The surface this nanobody covers is made of a strand, a neighbouring helix and the loop that follows it, with another helical stretch at the rim. It belongs to a bacterial Tc1-like transposase DDE domain-containing protein.

Target sequence: MAVDEALKGNRNNLPVLVMFQDEARFGRLSLPQRCWAPAPMRPVVVQGVVREYSYTYAALAPMSGEMDWMIASSMNTTEMTAFLRHVGSRHSDQFVVMVLDGAPSHRAIQLAIPENMALVRLPPYSPELNPVEHLWDEIREKHFANRVFDSVGAVIAQVVDAIDNWESSPDAVRSLSAWPWIVESLQSS

Starting nanobody: QVQLVESGGGLVQAGGSLRLSCAASGITISTYDMAWYRQDPGKQRALVARISYNGRIYYDDSVKGRFTISRDNAKNTVHLQMNSLKPEDTAVYYCNAQGNYVPAEYWGQGTQVTVSS

The predicted pose of the binder on its target:
């Protein structure tokens, strides 16, 4: 992990917050009904009956149990930039070291990184090193298994209900994400 | 259509007070992080104060003890009480809302605060 290199960006000597980031797609596999995103989201209307997906961006802090999240209608550089700004703004009194996967899309030079943040990339194709994958597993297993949804709005509502429970439970987030190798890495200089 | 409308700015003598208000429509602020930013000419907007939807509050060091951010979810408004104003507080002040849905951020049009010495 290139955490020492990332910390050179912490020019104001802010308290450091290490977070892990990932995205997930959630969809409906049921008979279609017209669906709308919850307010205040602006739905995208597509001609005819089309299967729709919701995308969730999440960042977890294994040591504090904090999490940030965002619902988006797509998964691209623009939405990733919006998510990073969202996280940076919520932790403006901290310096965020954001650990994300090494996917080629995360290498795009168009990513605008907040001034209080630095990115650290995991090796490519290493989902087993990212604790956010366990958040997705828990949500899918407990909230989506054997479920059929009438609309994308219902999918979004289910994801948000699950995430709200995790956000309000820092002890659960720590239990999910503070793996021995992560704790050892963050406690040693 | 989301709108954030600031009011309460103006000219005030150093040592005086102003109360900025931000009225929101098209969103329910109870699920948003609400903030006040300031902008000096030729500079980027800088965070002054933030109140998260779960009630946590942040102040920039330059305004701690002088400014107080508050929210009234019933009136869908956010306030910035600005006391002991200094000429250095002169700027355009903007209301900001951040939520968990894209587009995740909304801005007001800004209100001018001018503190004369």
């Amino acid at each position: 992990m290139a955490v020492d290199e990332a910390l050179k960006g912490n020019r104001n000597n802010l308290p450091v917050l290490v977070m892990f980031q990932d995205e997930a797609r959630f969809g409906r596999l049921s008979l279609p009904q017209r669906c709308w995103a919850p307010a205040p989201m602006r739905p995208v209307v597509v001609q005819g009956v089309v299967r729709e997906y919701s995308y969730t961006y999440a960042a977890l802090a294994p040591m504090s149990g904090e999490m940030d999240w965002m619902i988006a209608s797509s998964m691209n550089t623009t939405e990733m930039t919006a998510f990073l700004r969202h996280v940076g703004s919520r932790h403006s009194d901290q310096f965020v070291v954001m650990v994300l996967d090494g996917a080629p899309s995360h290498r795009a030079i168009q990513l605008a990184i907040p001034e209080n943040m630095a990115l650290v990339r995991l090796p490519p194709y290493s989902p087993e090193l990212n604790p956010v994958e366990h958040l997705w597993d828990e949500i899918r297993e407990k909230h989506f298994a054997n479920r059929v949804f009438d609309s994308v709005g219902a999918v979004i509502a289910q994801v948000v209900d699950a995430i709200d429970n995790w956000e309000s439970s820092p002890d659960a987030v720590r239990s999910l994400s503070a793996w021995p190798w992560i704790v050892e890495s963050l406690q040693s200089s | 259509q989301v709108q954030l409308v600031e009011s309460g700015g103006g000219l005030v003598q150093a040592g005086g007070s102003l109360r900025l208000s931000c009225a929101a429509s098209g969103i329910t602020i109870s699920t948003y992080d609400m903030a006040w930013y300031r902008q000096d000419p030729g500079k980027q907007r800088a965070l002054v104060a933030r109140i998260s939807y779960n009630g946590r509050i942040y102040y920039d060091d330059s305004v701690k003890g002088r400014f107080t951010i508050s929210r009234d979810n019933a009136k869908n408004t956010v306030h910035l009480q600005m006391n002991s104003l200094k000429p250095e507080d002169t700027a355009v002040y903007y209301c900001n809302a951040q939520g968990n849905y894209v587009p995740a951020e909304y801005w007001g049009q800004g209100t001018q605060v001018t503190v004369s010495s």

Numbering is sequential along each chain, with no antibody scheme applied. Every structure here is modelled, and every verdict on binding is a prediction from that model, not a measurement.

At the start, the binder's CDR3 lies along the target strand at W69 to A72 and reaches the helix at R85 and H86. CDR1 and CDR2 gather around target R90 and the loop beyond. Each candidate is built on the working design, the best so far, and compared with it.

Consider D33I, in CDR1. Predicted affinity is sharply lowered. D33 forms a salt bridge with target R90, which isoleucine cannot do, and the model no longer places the binder reliably.

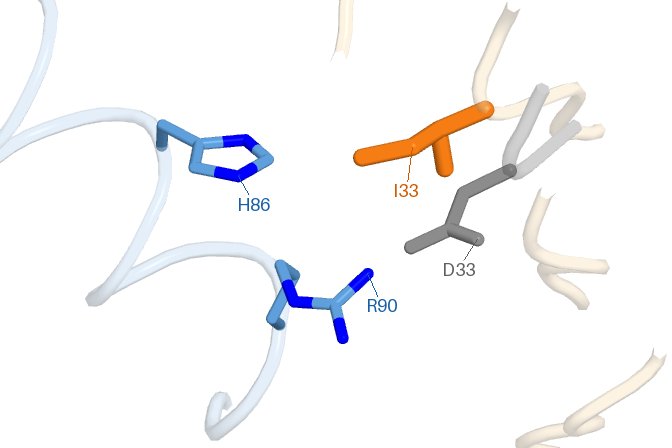
D33I beside target H86 and R90, with the old side chain gray, the new one orange and target residues blue. The close-ups each come from a single predicted structure, whose polar contacts are dashed; a bond that most other predictions lack is treated as absent in the text.

What G26K does is greatly reduce predicted binding. This CDR1 glycine has no stable contact with the target, so contacts do not explain why the docking becomes uncertain. Perhaps the loop needs glycine's backbone freedom.

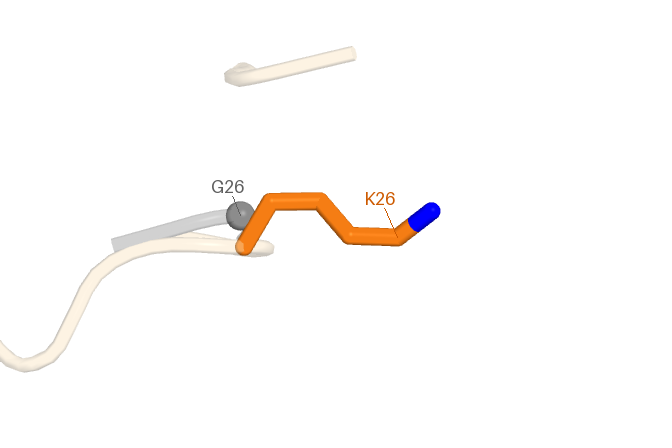
G26K overlaid on the earlier pose, with no target residue close enough to draw.

After N100M and E105Q together, modelled binding deteriorates badly. In CDR3, N100 rests against target W69, hydrogen-bonds to H86 and pairs its backbone with I71, while E105 forms a salt bridge with R85. The swaps remove an amide and a charge, and either could account for the unsettled placement.

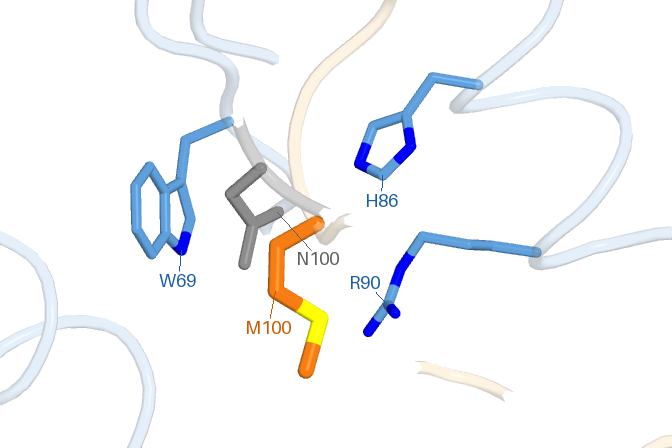
N100M overlaid on the earlier pose, near target W69, H86 and R90.

Once Y101F is introduced, the nanobody is expected to be a much weaker binder. Y101, in CDR3, lies against target I71 and I156, nonpolar neighbours that should suit phenylalanine too. Only a hydroxyl is lost, yet no dependable binding mode emerges, and the contacts do not say why.

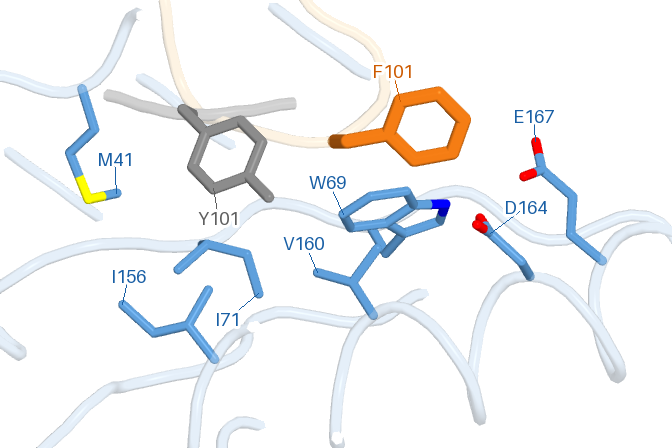
Y101F overlaid on the earlier pose, near target W69, I71, I156 and V160.

In our computational screen, Y58R is predicted to weaken binding. The CDR2 tyrosine leans on target D93, and arginine keeps that contact while adding a salt bridge. But the binder shifts, and an ion pair at this loop may not repay the loss of the ring. The starting sequence remains the working design.

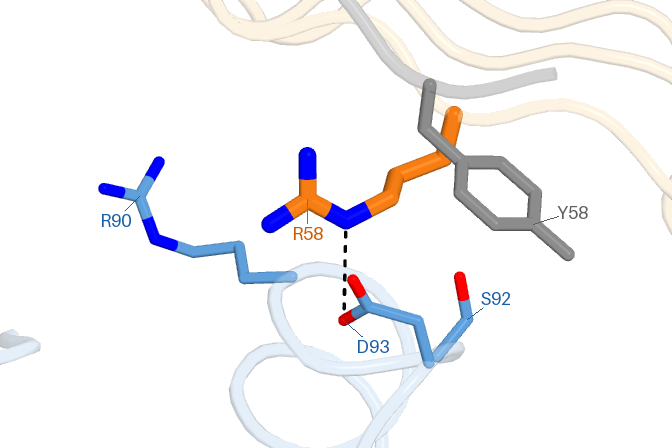
Y58R near target R90, S92 and D93.

When it comes to Q98A with Y101L, both in CDR3, predicted binding gets better. Alanine gives up the hydrogen bond from Q98 to target S89, and leucine keeps I71 but lets go of I156. The binder repositions, so smaller side chains may let the loop sit more comfortably, though neither swap can be credited alone. Both enter the working design.

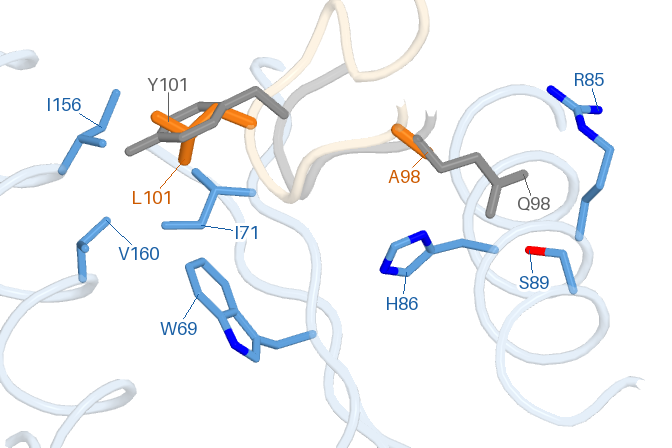
Q98A and Y101L near target I71, H86, S89 and I156.

Consider D33Q. Computed affinity is lowered by a wide margin. Glutamine is polar but cannot form the salt bridge with target R90, and the binder's position becomes doubtful. Taken with the isoleucine result, this suggests that the negative charge matters.

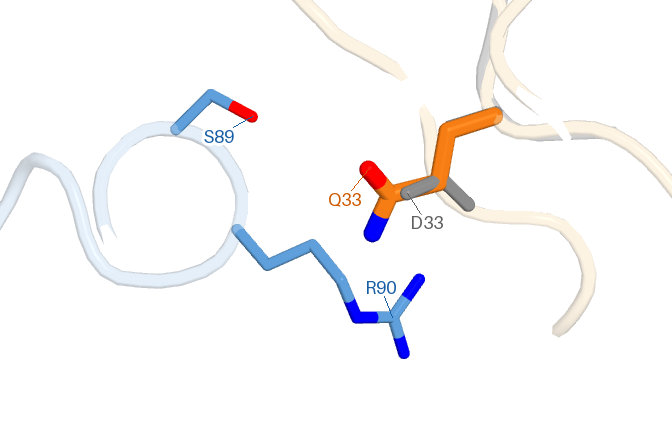
D33Q overlaid on the earlier pose, near target S89 and R90.

What G99L does is cut predicted binding severely. This CDR3 glycine only grazes target H86, and with leucine the model finds no convincing complex. A bulky side chain may disturb the loop just before it meets the target strand.

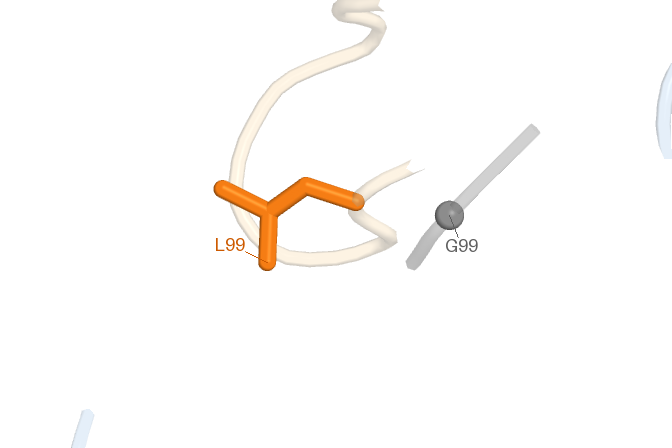
G99L, with no target residue close enough to draw.

Modelled binding after R50K, in CDR2, deteriorates markedly. Arginine hydrogen-bonds to the backbone of target S89 and to S92 while lying against R90. Lysine touches and hydrogen-bonds to S89 but loses the other partners, and a new bond from binder R56 to target H91 does not compensate. Arginine's reach and broad guanidinium group seem to count, beyond its charge.

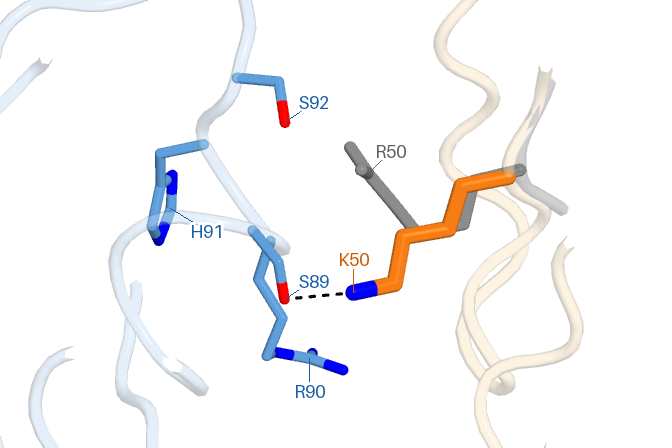
R50K near target S89, R90, H91 and S92.

Once A104N is introduced in CDR3, the nanobody becomes a tighter binder in the prediction. Alanine just brushes target M70, and asparagine brushes both M70 and H86. Such faint contacts explain little, but the swap joins the working design.

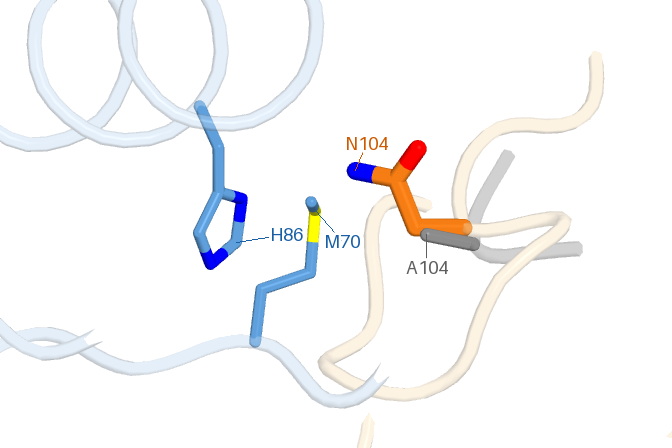
A104N near target M70 and H86.

The screen predicts that N100S weakens binding greatly. Serine is probably too short to reproduce asparagine's contact with target W69 and its hydrogen bond to H86, and the docking turns unreliable. Because this swap comes alone, it shows that the side chain matters in the model, even though the pairing with I71 uses the backbone.

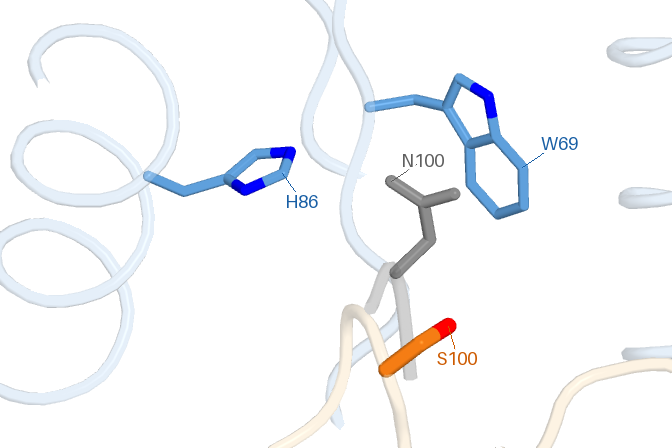
N100S near target W69 and H86.

Now, with N100T and L101Q, predicted binding gets much worse. Threonine removes the amide at target W69 and H86, while glutamine puts a polar group where leucine meets I71. No trustworthy arrangement results, and the blame cannot be divided between them.

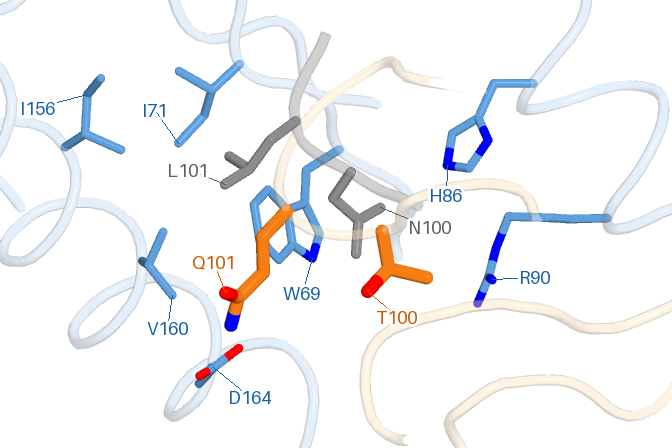
N100T and L101Q overlaid on the earlier pose, near target W69, I71 and H86.

Consider V102F, in CDR3. Predicted affinity is raised. Valine sits against target M70 and A72, its backbone hydrogen-bonded to I71. Phenylalanine keeps all this and extends to E79 and A82, apparently filling space between strand and helix. Binder N104 also settles against M70. The working design takes on F102.

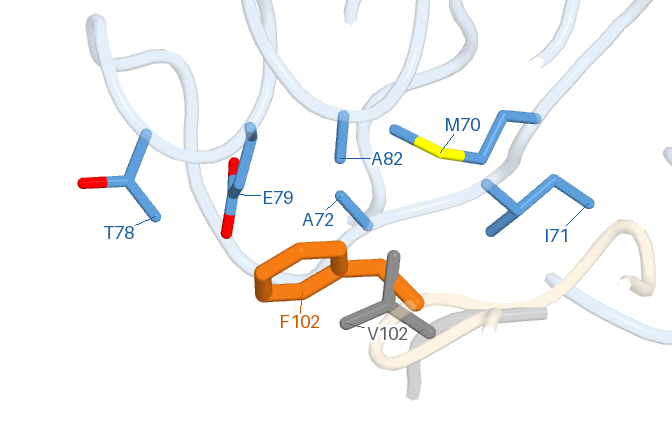
V102F near target M70, I71, A72, E79 and A82.

What N54E and N104V do together is reduce computed binding substantially. In CDR2, N54 only skims target R90; glutamate forms a salt bridge with it but also approaches the like charge of target E167. Valine at 104 loses M70. Binder R50 also loses its bond to S92, and binder Y53 its contact with R90. Repulsion and lost packing are both plausible causes.

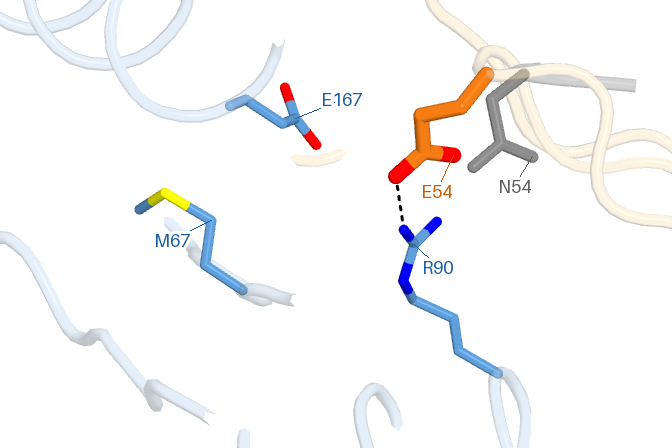
N54E near target M67, R90 and E167.

Predicted binding after I27V remains comparable. Neither side chain at this CDR1 position engages the target steadily, and binder Y53 slips off target R90 with no evident cost. The working design keeps I27.

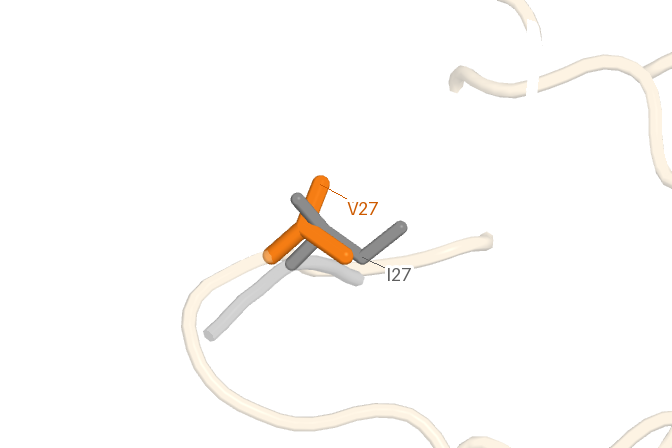
I27V, with no target residue close enough to draw.

The best design overall therefore carries Q98A, Y101L, V102F and A104N, all in CDR3. It is predicted to bind far better than the start, through a confidently modelled interface.

Final nanobody: QVQLVESGGGLVQAGGSLRLSCAASGITISTYDMAWYRQDPGKQRALVARISYNGRIYYDDSVKGRFTISRDNAKNTVHLQMNSLKPEDTAVYYCNAAGNLFPNEYWGQGTQVTVSS

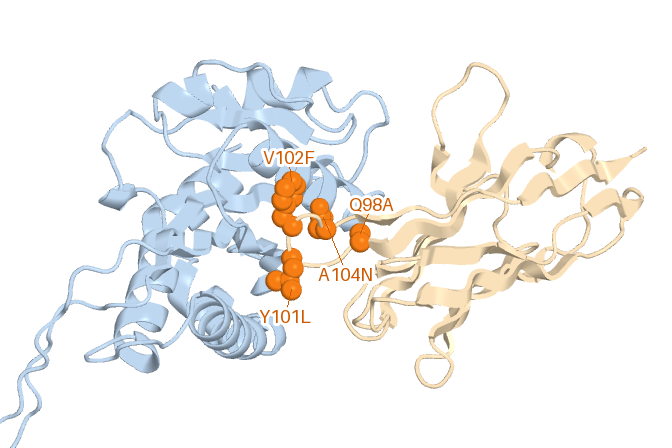
The final complex, target pale blue and binder pale orange, with side chains changed from the start as orange spheres.

Along the target strand, the predictions favor a CDR3 that pairs its backbone with I71, with glycine at binder position 99 and asparagine at 100 for W69 and H86. They favor leucine at 101, tested only alongside alanine at 98, an aromatic ring at 102 between strand and helix, and asparagine at 104 beside M70.

Around target R90, they favor aspartate at binder position 33, arginine at 50 and tyrosine at 58 against target D93. Binder Y53 meets target E167, and binder R56 and E105 form salt bridges with target E66 and R85, though none of these was varied alone. The models argue against neutralizing D33 or replacing N100, G26 or G99. They also caution against chasing extra salt bridges, since the candidates that add one at binder position 54 or 58 are both predicted to bind less well.